# Antibody variants against the cyclin-dependent kinases regulatory subunit

Our target was the cyclin-dependent kinases regulatory subunit.

Target sequence: MPAAEDRRRAVEKYQQDIWYSARYSDDEFEYRHVILPKALVKYLPKDRLAEEDEWRSLGVQQSPGWWHYERHAPEPHIMLFKRAKDKNGN

Starting antibody Fv: VH: EVQLVESGGGLVQPGRSLRLSCTASGFTSTIYIISWVRQAPGKGLEWVAEIIVYKPKFHTEYAESVKGRFTISRDDSKSIVYLQMNSLRTEDTALYYCTRRDIDFDESSPGGPTLKEVWGKGTTVTVSS VL: DIQMTQSPSSVSASVGDRVTITCRASQSIGRSLNWYQQKPGKAPKLLIYAASKLESGVPSRFSGSGSGTDFTLTISSLQPEDFASYFCQQTDDSPKTFGGGTKVEME

In silico complex, binder last:
Amino acid sequence: MPAAEDRRRAVEKYQQDIWYSARYSDDEFEYRHVILPKALVKYLPKDRLAEEDEWRSLGVQQSPGWWHYERHAPEPHIMLFKRAKDKNGN
Amino acid sequence: EVQLVESGGGLVQPGRSLRLSCTASGFTSTIYIISWVRQAPGKGLEWVAEIIVYKPKFHTEYAESVKGRFTISRDDSKSIVYLQMNSLRTEDTALYYCTRRDIDFDESSPGGPTLKEVWGKGTTVTVSS
Amino acid sequence: DIQMTQSPSSVSASVGDRVTITCRASQSIGRSLNWYQQKPGKAPKLLIYAASKLESGVPSRFSGSGSGTDFTLTISSLQPEDFASYFCQQTDDSPKTFGGGTKVEME
């Protein structure tokens, strides 16, 4: 099977198992942990941050403005996201 | 087989401190969430604080009513999470529960559903003059 | 903080009744909503997470629905063990606030 088809089937099967933390914030940013099922981890970029189109293609569903800002090297399936707060704190 | 046990509650005067313990046994995941939830007598549930553990890192959050007064810490060698409660007020009087939810990454289940959420029986904190 | 408004505060019902409990969030929380059951003297028990997903071991007579701001817990045919208090909790934003609770009592 082509690799793109394998990814699509895995995403269809496992995207419901993606775990999303509550958002949390400091003065400038809001943050979220997103934890991928183990079956999806192999489709993450190795040794770099995932681009928006890449993590969306893995089934991560969140509004615009989030970016993958930190890779947790011991457990790369833990993705750390942040987004700039707007002037209204949203 | 899994169990959470809270301890450290008691009667204290306002302005004093207590340290609660949440002792976990039987859990195997290295990625988990422990939350503190309290319930005043005859009242509803109030989320107090939580820690997300993904070793060697972790993240903590606190309800605004306790921020600056309460601090979560942990002793991984003993599988204990602590809630240090300083500058206690009468409105902190409640039954304090800890809860835990593991994120399962078992090789036999590659999708890894989250494990069932587990609650302790609670420990009572009474703040009274 | 996201406010969770739960209604009714209590309901009297009989075994076999359909019981509906609602929660409204002060802002959209997507589907990030849990439902808990609590019996007197016991810890809460998670029934529903992600608005509609049953926790393991929870009977199928419990169901959850809704997204955005309006959510419903339904007990399709009330059983004797279902007389308890029920709480919603939003899990979208810290602090993860609870609703005020609904006591389901025997008529």

The structures were computed rather than measured, so take every binding effect as a prediction.

## Round 1

We began with H:G111L in CDR-H3. (H: and L: mark the sequentially numbered heavy and light chains; unprefixed residues are the target's.) The glycine grazed Tyr14, Asp17 and Pro37.

H:G111L — predicted call: no difference. Leucine only brushed Tyr14 and Asp17, apparently too lightly to matter.

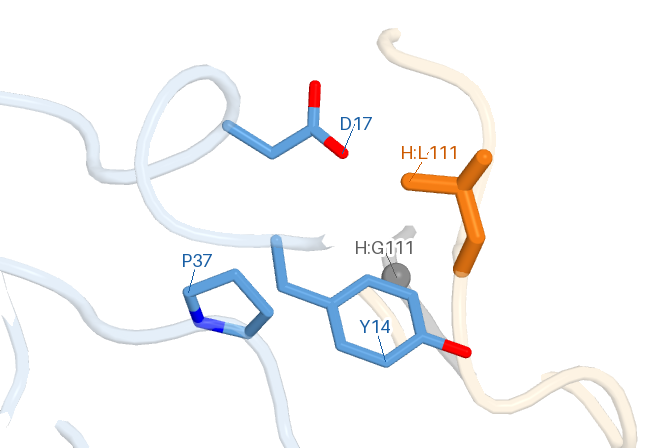
H:G111L near Tyr14, Asp17 and Pro37, with the old residue gray, the new orange and the target blue. Only one of the repeated predictions is pictured each time, with dashes for its possible hydrogen bonds; the discussion ignores those that don't recur across predictions.

## Round 2

Along the same loop, H:P113W replaced a proline with no consistent target contact.

On this prediction, the mutation would leave binding unchanged. Tryptophan lay against Ile35, Leu36 and Pro37 and hydrogen-bonded to the Leu36 backbone. But the pose shifted and packing by H:Ile33 and H:Tyr54 was partly lost, perhaps cancelling the gain.

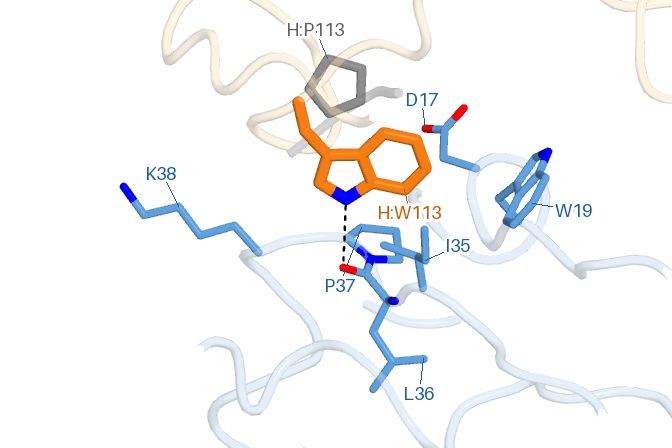
H:P113W near Ile35, Leu36 and Pro37, with the old binder overlaid on the new pose.

## Round 3

Next came H:I31T + H:T114V. In CDR-H1, H:Ile31 rested on Ile78, while H:Thr114 skimmed Trp19.

Engineered into the incumbent, still our starting design, the pair preserved predicted binding. Threonine kept the Ile78 contact and hydrogen-bonded to Glu75; valine found no lasting partner. The new bond may only have repaid the cost of displacing water.

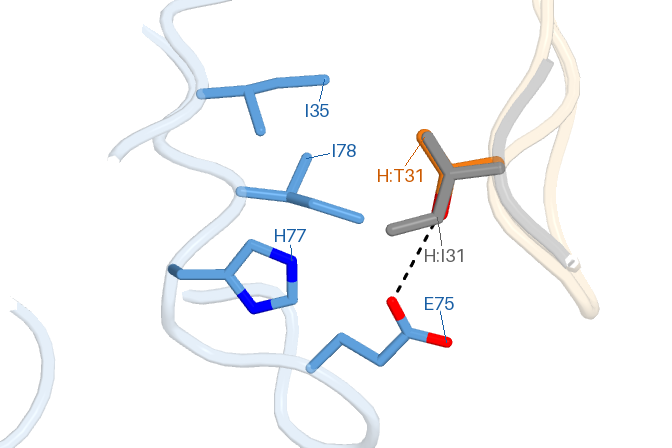
H:I31T near Glu75 and Ile78.

## Round 4

What about a residue with no stable target contact? H:R101M changed one in CDR-H3.

Benchmarked against the incumbent, this variant ranked higher for predicted binding, and was carried forward. Methionine made no stable contact either. Elsewhere, hydrogen bonds appeared, including one between the H:Gly111 and Lys38 backbones, while other contacts vanished. Removing the charge may have let the loop resettle, but direct contacts did not explain the gain.

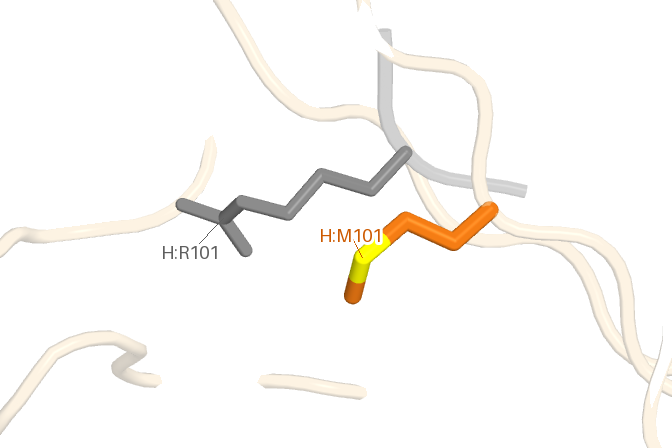
H:R101M, with no target residue near enough to draw.

## Round 5

Then came H:I31Y + H:P113W. By now H:Ile31 touched Glu75 and Ile78, and H:Pro113 lay against Trp19 and Ile35.

H:I31Y + H:P113W — predicted call: better. Both were kept. Tyrosine spanned Trp19, His33, Ile35 and Ile78 and hydrogen-bonded to His33. Tryptophan covered Trp19 and Ile35, and H:Met101 now reached Trp19. The larger rings plausibly buried more of this mostly nonpolar patch. Neither mutation was tested alone on this background, so the credit belonged to the pair.

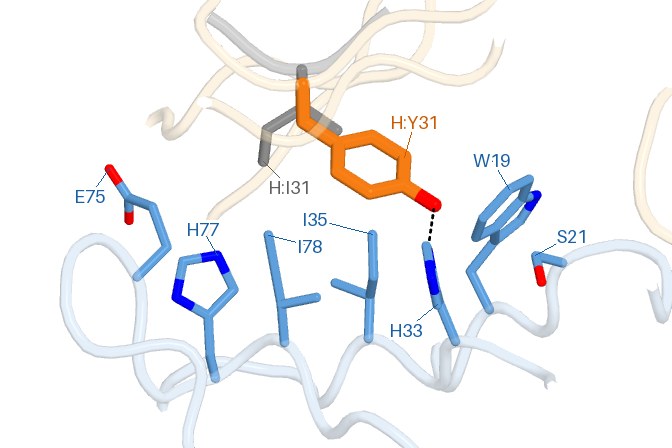
H:I31Y near Trp19, His33, Ile35 and Ile78.

## Round 6

Over in CDR-L2, L:K53R replaced a lysine salt-bridged to Asp17.

On this prediction, L:K53R would make binding no different. Arginine kept the bridge and added a hydrogen bond to the Gln16 backbone, suggesting that an extra polar contact here counted for little.

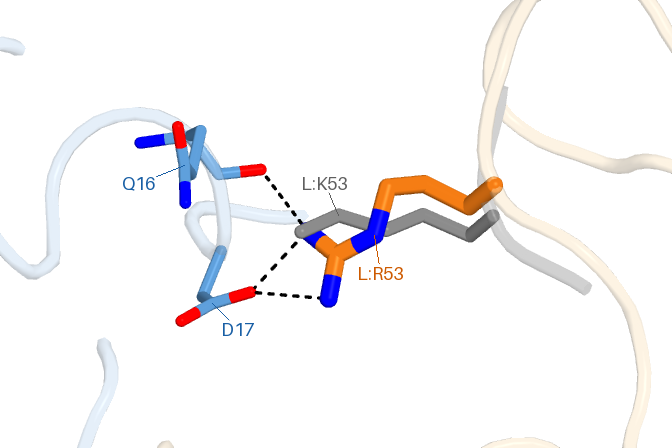
L:K53R beside Gln16 and Asp17.

## Round 7

H:G111L then returned. This time the glycine started with a backbone-to-backbone hydrogen bond to Lys38.

Engineered into the incumbent, the mutation tightened modelled binding and was retained. Leucine kept that bond and nestled against Tyr14, Asp17 and Pro37, while H:Glu107 and H:Trp113 gained contacts with His77. Why the change from round 1? The intervening mutations had probably positioned the loop so that leucine could pack.

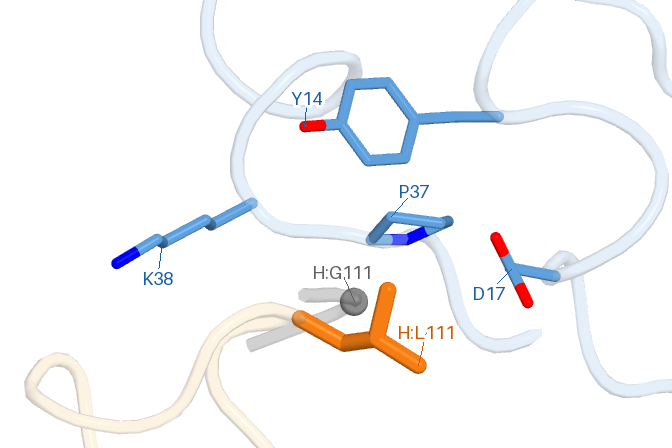
H:G111L near Tyr14, Asp17, Pro37 and Lys38.

## Round 8

H:K55G + L:K53S removed two lysines. H:Lys55, in CDR-H2, grazed His72 and Pro74; L:Lys53 lay against Asp17 in its salt bridge.

Benchmarked against the incumbent, the variant ranked equally for computed binding. Glycine just brushed His72, and serine lost hold of the target. The bridge seemed dispensable, as solvent-exposed ones often are.

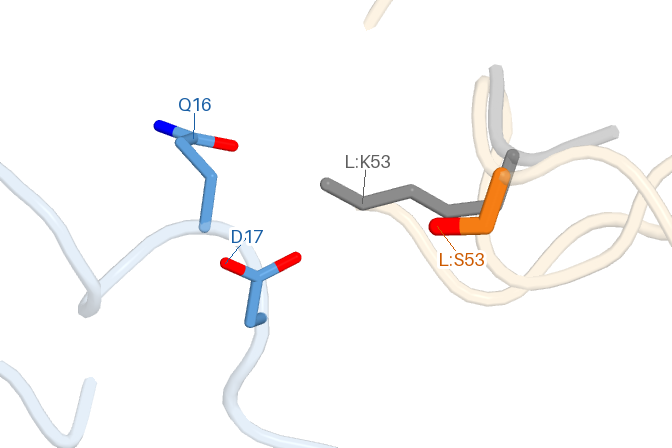
L:K53S with Gln16 and Asp17.

## Round 9

Back in CDR-H3, we had H:I103V + H:P110E. The isoleucine contacted Trp19 and Ile35; the proline scarcely reached Lys38.

H:I103V + H:P110E — predicted call: no difference. The shorter valine kept only Ile35, while glutamate leaned on Tyr14 and hydrogen-bonded to it. A loss and a gain may have balanced, or neither mattered much.

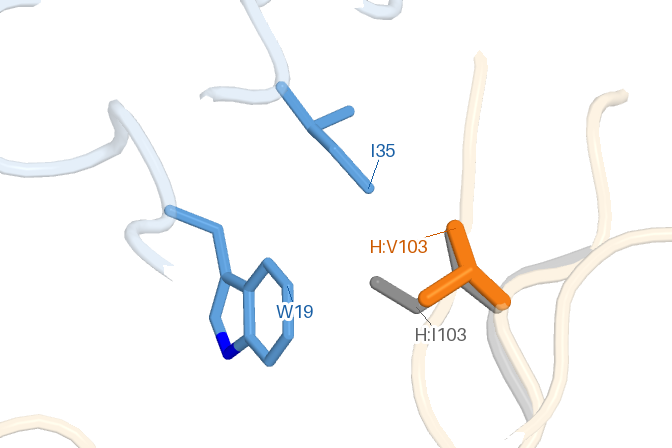
H:I103V near Trp19 and Ile35.

## Round 10

H:K55L + L:K53V revisited the lysines, the first skimming His72 and Pro74, the second paired with Asp17.

On this prediction, the mutations would leave binding as it was. Leucine stayed marginal, valine made no regular contact, and L:Arg31 lost its hydrogen bond to Gln16. Again, neither lysine appeared essential.

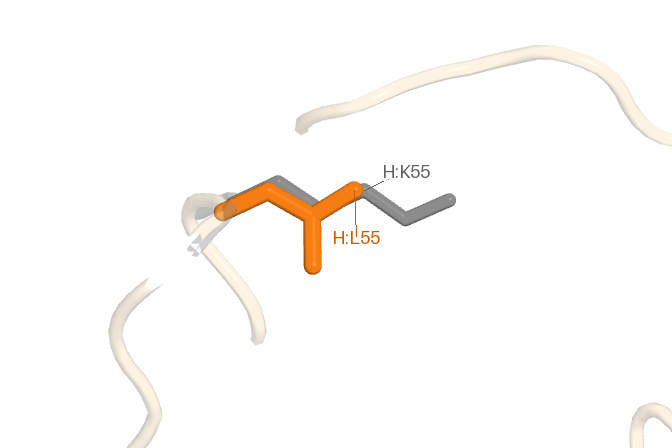
H:K55L, with no target residue within drawing range.

## Round 11

In CDR-L3, L:D93Y replaced an aspartate that lay against Arg23 and formed a salt bridge with it.

Built into the incumbent, the mutation preserved predicted binding. Tyrosine still touched Arg23, although the bridge and hydrogen bonds from H:Glu61 and L:Ser94 disappeared. Contact between the ring and the arginine may have compensated.

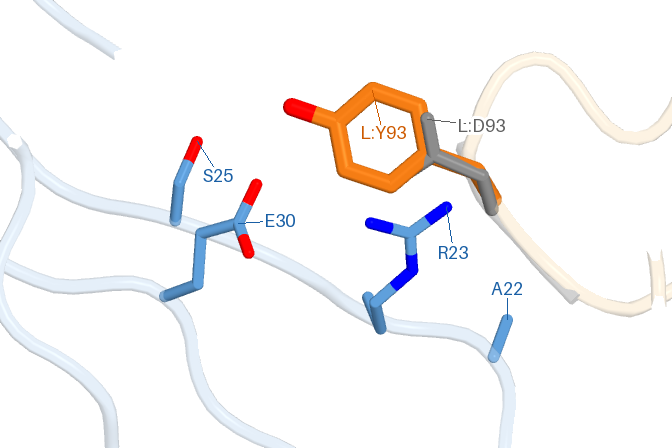
L:D93Y near Ala22, Arg23 and Ser25.

## Round 12

H:I52E put an acid in CDR-H2, where isoleucine had rested on Tyr24.

Benchmarked against the incumbent, the variant ranked level for modelled binding. Glutamate hydrogen-bonded to His33, but its position no longer touched Tyr24, and H:Tyr31 stopped packing against His33. It looked like an even trade.

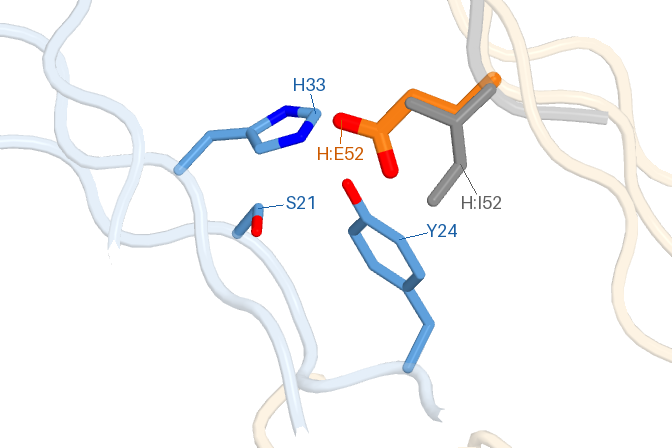
H:I52E near Ser21, Tyr24 and His33.

## Round 13

H:W113F changed the ring that touched Trp19, Ile35 and His77 and hydrogen-bonded to the Leu36 backbone.

H:W113F — predicted call: no difference. Phenylalanine could not make that bond, but covered Trp19, Ile35, Leu36 and Pro37. Aromatic packing was apparently enough.

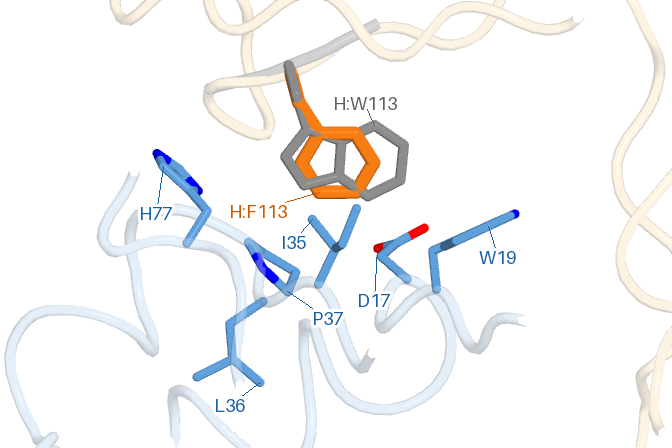
H:W113F near Trp19, Ile35, Leu36 and Pro37.

## Round 14

Next was H:E107D + L:S94A. The glutamate sat near the like-charged Glu75 and hydrogen-bonded to His77 and, through its backbone, to Lys38. The serine hydrogen-bonded to the Arg23 backbone.

On this prediction, the pair would make binding no different. Aspartate kept only the Lys38 bond, and alanine hardly met Arg23. Relief of repulsion may have offset the lost bonds.

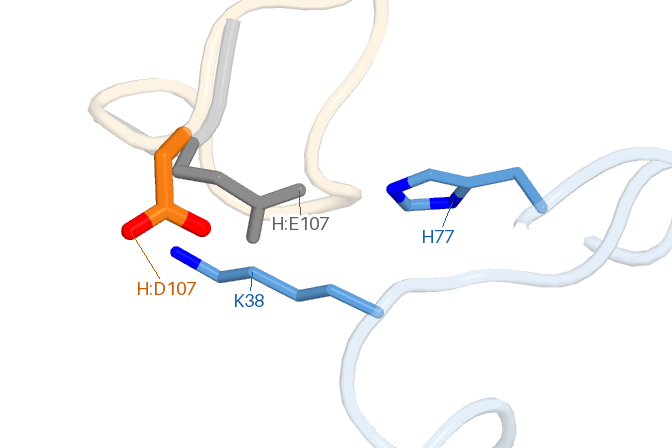
H:E107D near Lys38 and His77.

## Round 15

In H:L111W + L:D93K, the outgoing leucine touched Tyr14, Asp17 and Pro37, and the aspartate paired with Arg23.

Engineered into the incumbent, these mutations loosened predicted binding and were dropped. Tryptophan kept the backbone bond to Lys38 but packed only against Tyr14, and the loop lost contacts with His77. Lysine put a positive charge beside Arg23. Poor fit, repulsion or both could have been responsible.

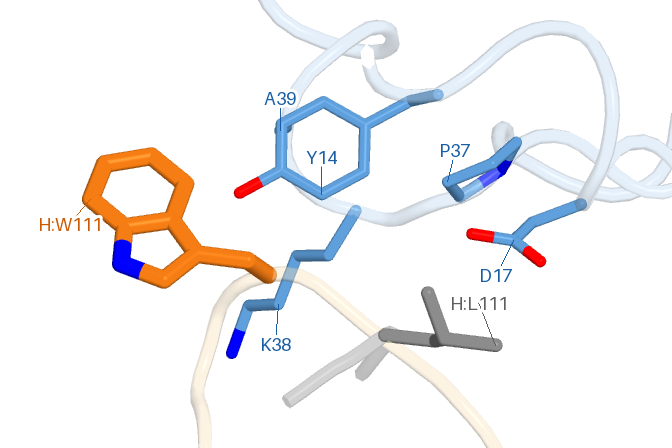
H:L111W near Tyr14, Asp17, Pro37 and Lys38.

## What the predictions favored

The best design emerged in round 7. It carried H:I31Y + H:R101M + H:G111L + H:P113W and ranked far above the start for predicted binding.

Final sequence: VH: EVQLVESGGGLVQPGRSLRLSCTASGFTSTYYIISWVRQAPGKGLEWVAEIIVYKPKFHTEYAESVKGRFTISRDDSKSIVYLQMNSLRTEDTALYYCTRMDIDFDESSPLGWTLKEVWGKGTTVTVSS VL: DIQMTQSPSSVSASVGDRVTITCRASQSIGRSLNWYQQKPGKAPKLLIYAASKLESGVPSRFSGSGSGTDFTLTISSLQPEDFASYFCQQTDDSPKTFGGGTKVEME

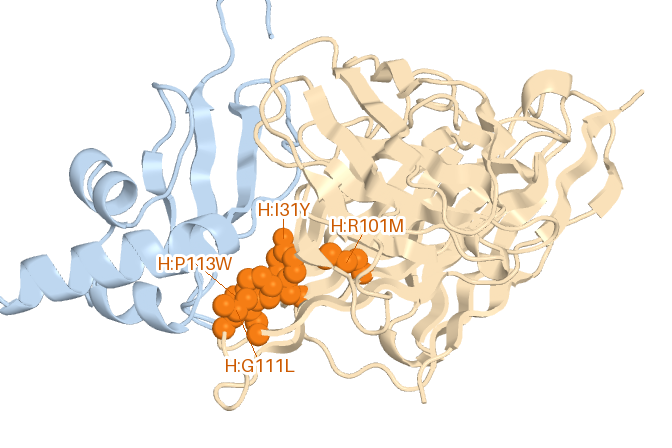
The final complex, with the target pale blue, the binder pale orange and mutated side chains as orange spheres.

So what did this target want? The predictions favored covering Trp19, His33, Ile35 and Ile78 with aromatic rings: tyrosine at H:31 together with tryptophan or phenylalanine at H:113. They preferred methionine to arginine at H:101 and, with those changes in place, leucine at H:111 against Tyr14 and Pro37.

Around that core, H:Tyr54 and H:Phe105 supplied more aromatic packing, H:Lys57 paired with Glu70, and L:Asp92 with Arg23 and Arg32. These were never varied, so their importance rested on modelled contacts alone.

H:55 and L:53 tolerated quite different side chains, and extra hydrogen bonds did not reliably raise predicted affinity. The combination to avoid was a bulky ring at H:111 with a positive charge at L:93, facing Arg23.